A tryptophan on one helix of the target, a YgjP-like metallopeptidase domain-containing protein from unclassified Betaproteobacteria, lay in a leucine-rich surface beside an exposed strand edge. A 64-residue minibinder was modelled against this site, pairing its first strand with that edge and laying its second helix across the tryptophan. All structures and changes in binding described here were computed from predicted interfaces, and none was measured.

Target sequence: MRPGRRSVHLHDARLVLCVPEPARHATVRALLVAWLKARTLQMLAPRAAHFAARIGARMPRVAVSNARRQWGVCTADGRIRLSWRLAHLAPELSDYVVAHETAHLVELNHSKRFWRLVESLYPDWRAARQRIRRAGATLPILQEDLP

Starting binder: RSEEADERLPDGFYRLIFRPEPKKDSNGDLVPSVKPVENSSEILKDPDLLSLIAAALAIAQRSR

In silico complex, binder last:
């Protein structure tokens, strides 16, 4: 760890934050959100690429957003934006969100074709969708991080 | 005091250390939760911040 630098890391199964004293709420929150954004991109961009390859779609452009009302979005130009709030979901649920948005690279509407693509990527998608709805109702929203 | 707290601290910095303490919600589902190891800063009582820390811990464990 570099002296004088804020950090987040795992040591002996514990999360260690190195912060200036006194530790202020805003300082700690900003460190955590920045760290989570970077890790969300690192973990989920390869999943989007993997799913895109499986359905023969082009390589998606993946970015991370502060959205609190959408777990993810795919635009017609092939950009996928994923909320860092996915960090609160179990990894299999985040995977479902990525599969869902990746299927939009091929089919923008929620047609039968779209759901067949989703099912090919994530067979248990109905259960995952219901779990995400429950999780969304119980997860904290950090409003200072959302426009 | 923990061994993480004794390790190579720069001047004007200190460590906030959290261990996993998963809890069950009212539906019986496990939710990530953390407990501070040493310091009793007022930020450690903010449930929204603790939820972020729990998410970060879970992700750090998966990303090693």

Each design carried one or two binder mutations and was compared with the parent, the best design up to that point.

F13M left predicted affinity about level. On the binder's first strand, F13 had rested against target G4, R5, R6, V19 and P20. Methionine kept all but R5, suggesting that a flexible nonpolar chain could stand in for the ring. The starting design remained the parent.

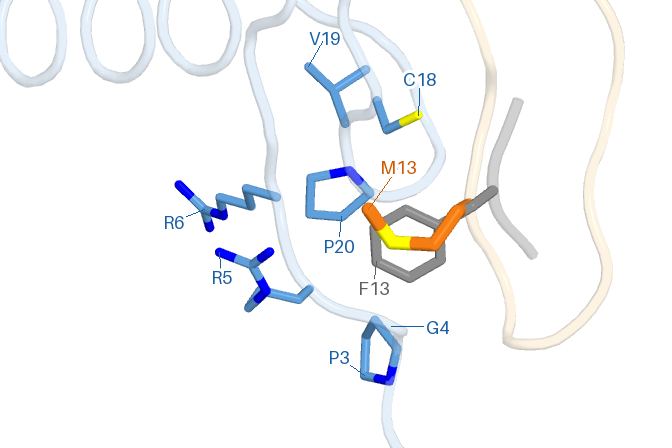
F13M near target G4, R5, R6, V19 and P20, with the old side chain gray, the new one orange and target residues blue. Each close-up shows one of several predicted models, with close polar atoms joined by dashes; some don't hold up in repeat predictions, and the text doesn't count them.

With A56F, predicted affinity fell. The alanine, on the second helix, had sat against the target's tryptophan, W35. Phenylalanine kept that contact and reached target V8, H9 and L15, but its bulk probably prevented the helix from settling as closely.

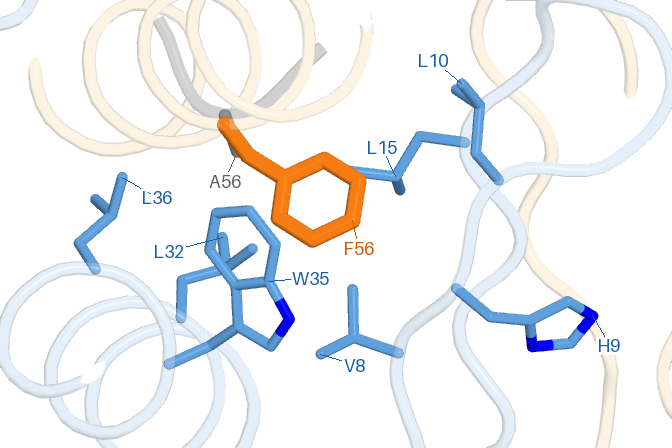
A56F with target V8, H9, L15 and W35.

The predicted effect of V37I+L52Q was strongly negative, and no reliable bound arrangement emerged. Binder V37, on the second strand, had touched target R14, while L52, on the second helix, had covered target R29, L32 and W84. An amide may have been costly on that largely nonpolar patch, though the two mutations were not separated.

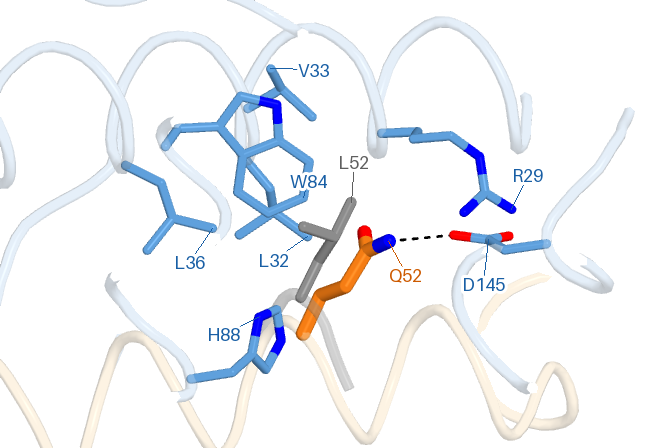
L52Q with target R29, L32 and W84.

D29S made little difference to predicted affinity. Neither aspartate nor serine at this second-strand position held a lasting contact with the target, so there was little to lose.

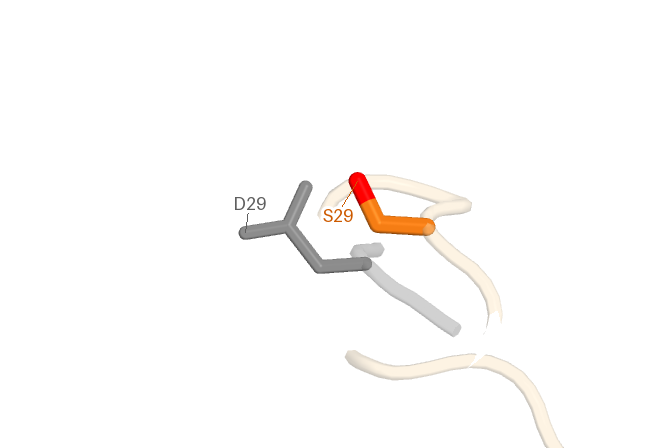
D29S, with the old binder laid onto the new pose and no target residue near enough to draw.

F18N+L57M lowered predicted affinity. Binder F18 had formed a backbone hydrogen bond with target L15 and leaned on target L17; asparagine lost both. On the second helix, methionine kept target L15 but lost the leucine's contact with target R14. Weaker strand pairing was a plausible cause, although either mutation could have contributed.

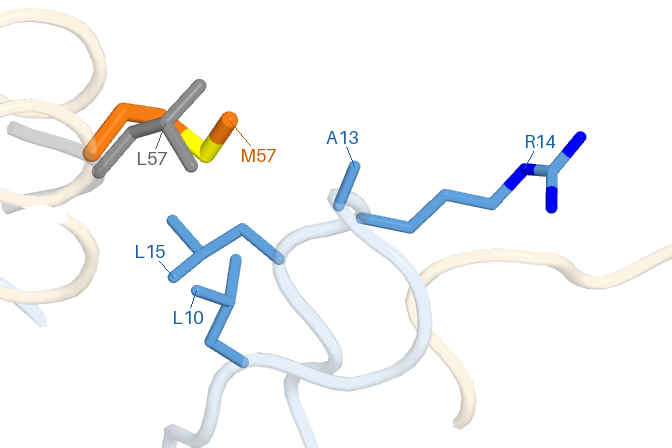
L57M with target R14 and L15.

Predicted affinity also fell with R15V. The arginine, in the binder's first strand, had lain against target V16, which valine only grazed. The long aliphatic stem of arginine apparently supplied packing that a short, branched side chain could not.

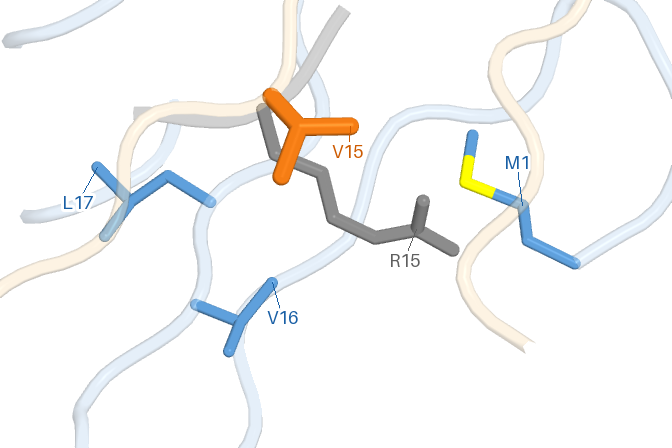
R15V with target V16 and L17.

F18Y+L49Y had a negative predicted effect. Tyrosine preserved the backbone bond and packing of binder F18. On the second helix, L49 had fitted among target H25, V28, R29 and L32, and its replacement kept only V28 and L32. That loss made a poorly fitting ring at position 49 the likelier explanation.

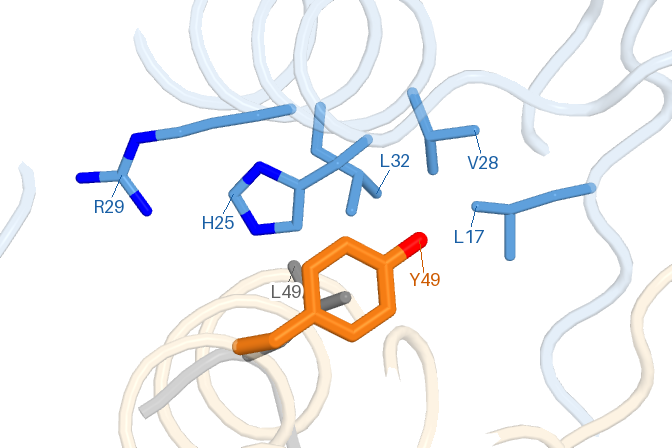
L49Y with target H25, V28, R29 and L32.

For F13A+L52T, predicted affinity hardly moved. Alanine gave up nearly all the packing of binder F13, which suggested that those contacts were worth little. Threonine lost target R29 but still met L32 and W84, so position 52 could accept some polarity. The parent was still the starting design.

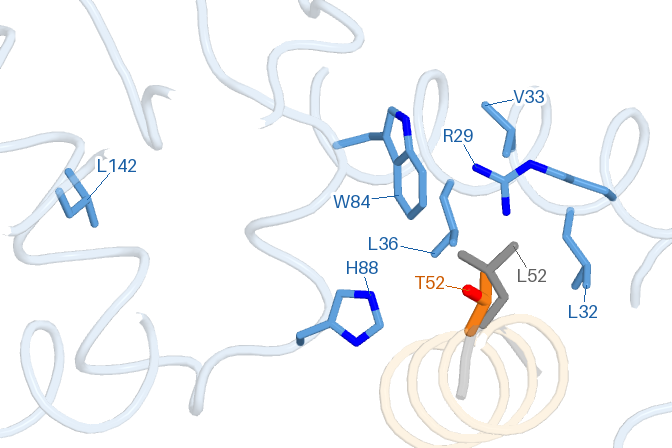
L52T with target R29, L32 and W84.

P20G raised predicted affinity and became the new parent. Proline and glycine alike only brushed target A13, at the end of the binder's first strand. Elsewhere, binder F18 gained packing on target L15, binder L16 reached target A23, and binder D48 formed a salt bridge with target R29. Removing proline's rigid ring may have let the strand settle along the target's edge.

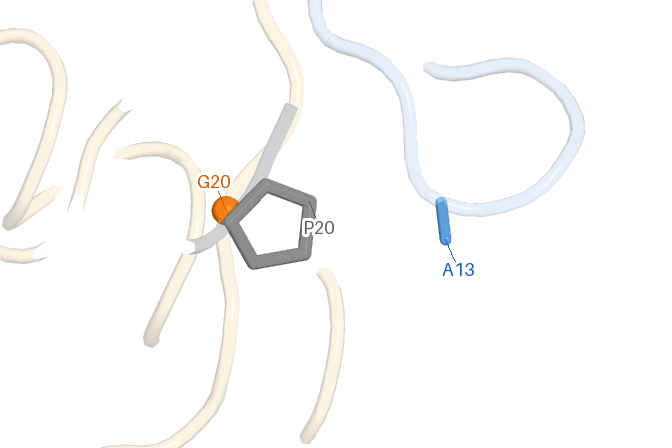
P20G beside target A13.

The predicted effect of D48I+L52F was neutral. On the second helix, isoleucine gave up the salt bridge to target R29. Phenylalanine kept the leucine's contacts, which in this parent included target V33 and L36, and added target H88 and I141. The gain and loss may have cancelled, or both may have been minor.

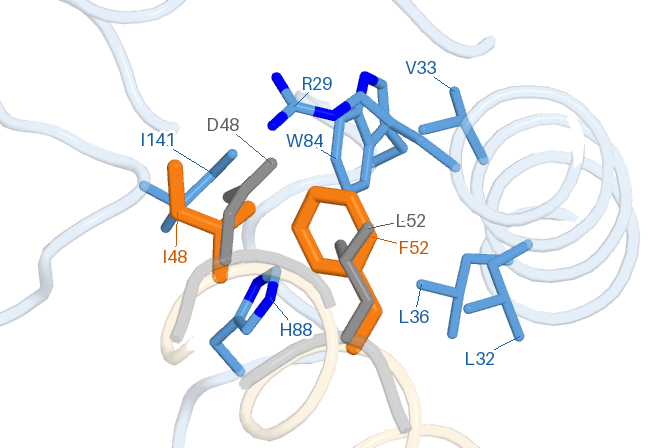
D48I+L52F with target R29, L32, W84, H88 and I141.

Predicted affinity fell sharply with P10Y+A55L. Neither residue at binder loop position 10 engaged the target steadily. On the second helix, A55 had faced target A87 and H88; leucine added target L36, while binder L16, F18 and I43 each lost a contact. A larger side chain may have wedged the partners apart, though losing proline could also have disturbed the loop.

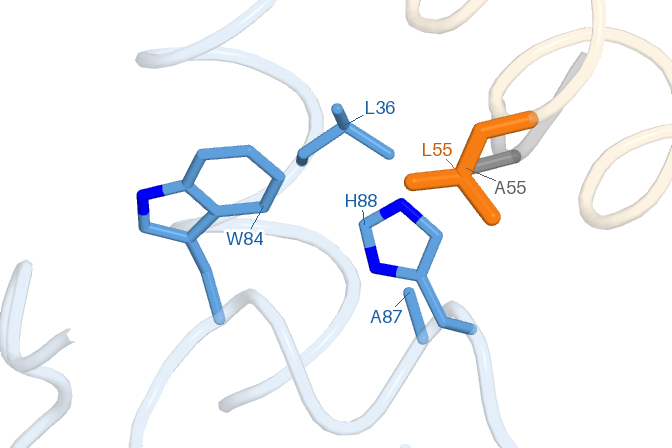
A55L with target L36, A87 and H88.

R62W left predicted affinity essentially unchanged. Just beyond the binder's second helix, arginine had touched target P91, and tryptophan spread over target M43, L44, A87, P91 and S94. Binder I59 meanwhile lost target M43, so the ring may partly have displaced existing packing. The mutation was not retained.

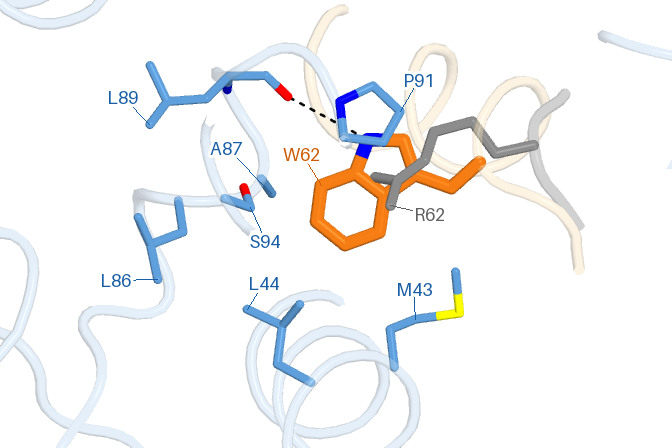
R62W with target M43, L44, A87, P91 and S94.

With L57F+R62W, predicted affinity rose, and both mutations entered the parent. The tryptophan covered the same patch as before. Phenylalanine extended the leucine's contacts from target R14 and L15 to L10 and A13, and binder G20 gained a backbone hydrogen bond with target A13, an interaction unavailable to the amide-hydrogen-free proline as a donor. Since R62W alone had been neutral, the gain appeared to require F57, possibly in cooperation with W62.

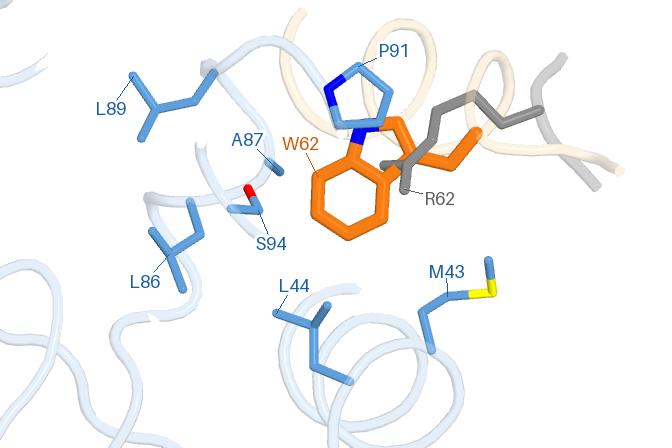
R62W, from L57F+R62W, with target M43, L44, A87, P91 and S94.

F13V+D46T brought predicted affinity down. Valine met target R5 and C18 in place of the broader patch under binder F13. In the loop preceding the second helix, threonine still touched target H25 but lacked the aspartate's hydrogen bond to it. Given the earlier tolerance at position 13, that missing bond was the more likely cause.

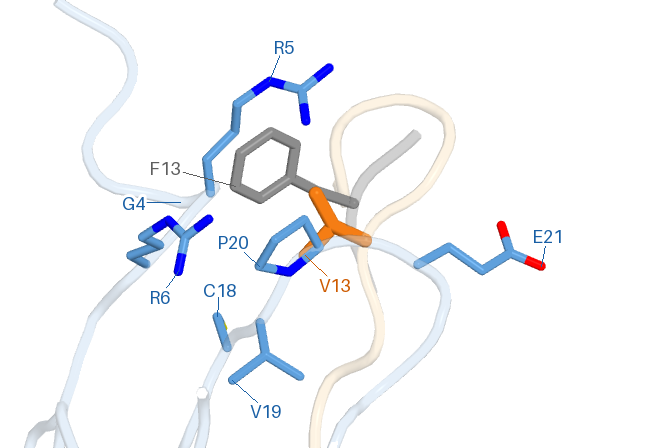
F13V with target R5, R6, C18 and V19.

Q61L produced no appreciable change in predicted affinity. At the end of the binder's second helix, neither glutamine nor leucine contacted the target consistently, so the added hydrophobic surface found no partner.

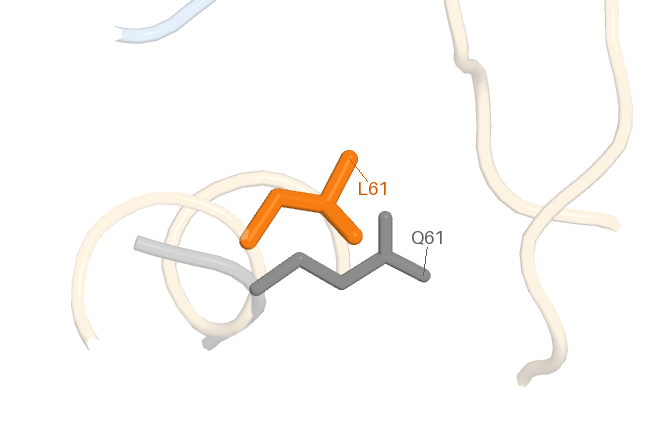
Q61L, with no target residue near enough to draw.

The predicted effect of P10L+L49T was negative. Binder P10 had touched target G4 in this parent, and leucine did not. Threonine made only glancing contact with target H25, V28 and R29, where L49 had packed, and binder D46 lost its hydrogen bond to target H25. Position 49 seemed to suit leucine's size, although the loop mutation may have shared the cost.

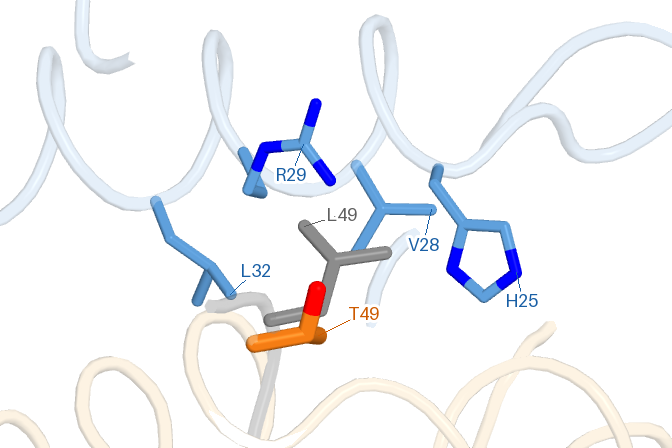
L49T with target H25, V28, R29 and L32.

Under L52V+F57I, predicted affinity declined. Valine retained only target L32 from the leucine's broad patch, and isoleucine only target L15 from the ring's. The backbone bond between binder G20 and target A13 also disappeared. Because the similarly sized threonine had been tolerated at position 52, losing F57 plausibly mattered more.

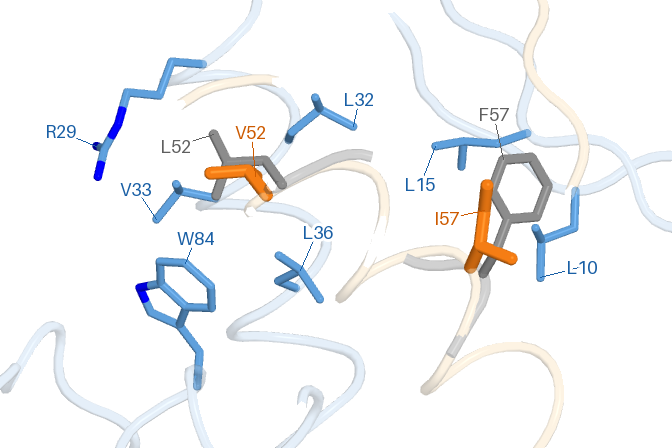
L52V+F57I with target L10, L15, L32 and W84.

F13V+I59L held predicted affinity roughly steady. Valine touched only target C18. On the second helix, leucine kept target R39 and A87 but lost the isoleucine's contacts with W35 and T40. Neither loss seemed important, which strengthened the suspicion that D46T had caused the earlier fall with F13V.

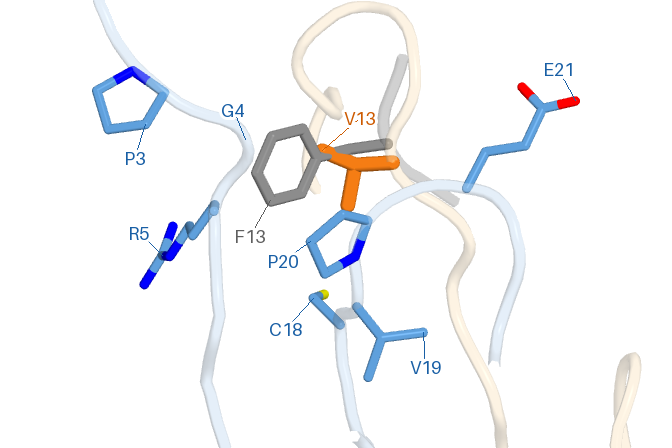
F13V with target R5, C18, V19 and P20.

Y14T+I59T had a positive predicted effect, and both mutations were kept. In the first strand, T14 preserved the backbone bond to target V19 and contact with E21, while giving up the tyrosine's packing on target V19 and A23 and its hydrogen bond to A23. T59 exchanged most of the isoleucine's packing for side-chain and backbone hydrogen bonds to target R39, and binder W62 gained target T40. A polar partner for the arginine offered a plausible explanation, but neither mutation was tested alone.

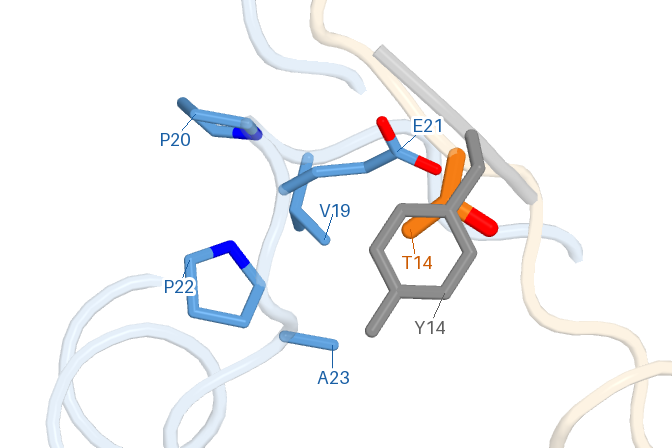
Y14T with target V19, E21 and A23.

This design, carrying Y14T+P20G+L57F+I59T+R62W, was the best overall. Its modelled interface was confident, and its predicted affinity stood far above that of the start.

Final binder: RSEEADERLPDGFTRLIFRGEPKKDSNGDLVPSVKPVENSSEILKDPDLLSLIAAAFATAQWSR

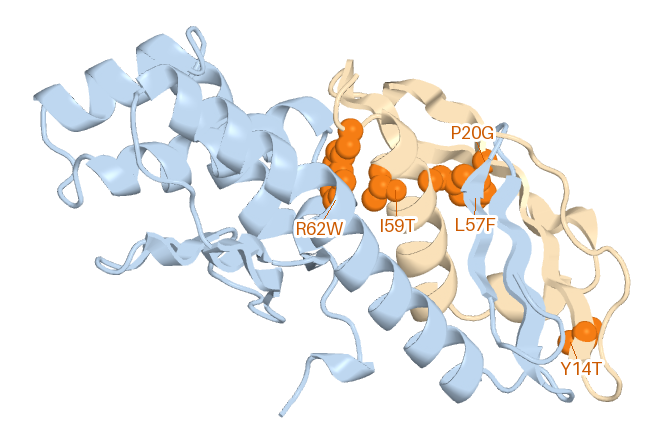
The final complex, with the target pale blue, the binder pale orange and the side chains that differ from the start as orange spheres.

The predictions favored a binder that paired its backbone along target A13 to E21, with glycine rather than proline at binder position 20 and the long side chain of R15 over target V16. Binder F18 bonded to target L15 and packed on L15 and L17, whereas position 13 tolerated several nonpolar sizes.

Along the binder's second helix, the favored pattern was leucine at 49, a side chain reaching target L32 and W84 at 52, small residues at 55 and 56, and an aromatic ring at 57 against target L10 and L15. Hydrogen-bonding partners appeared to suit target H25 and R39, supplied by binder D46 and T59, while binder W62 covered the patch around target M43 and P91 without helping on its own. The predictions argued against bulk opposite target W35 and, less certainly because those mutations came in pairs, against leucine at binder position 55, glutamine at 52, asparagine at 18, and tyrosine or threonine at 49.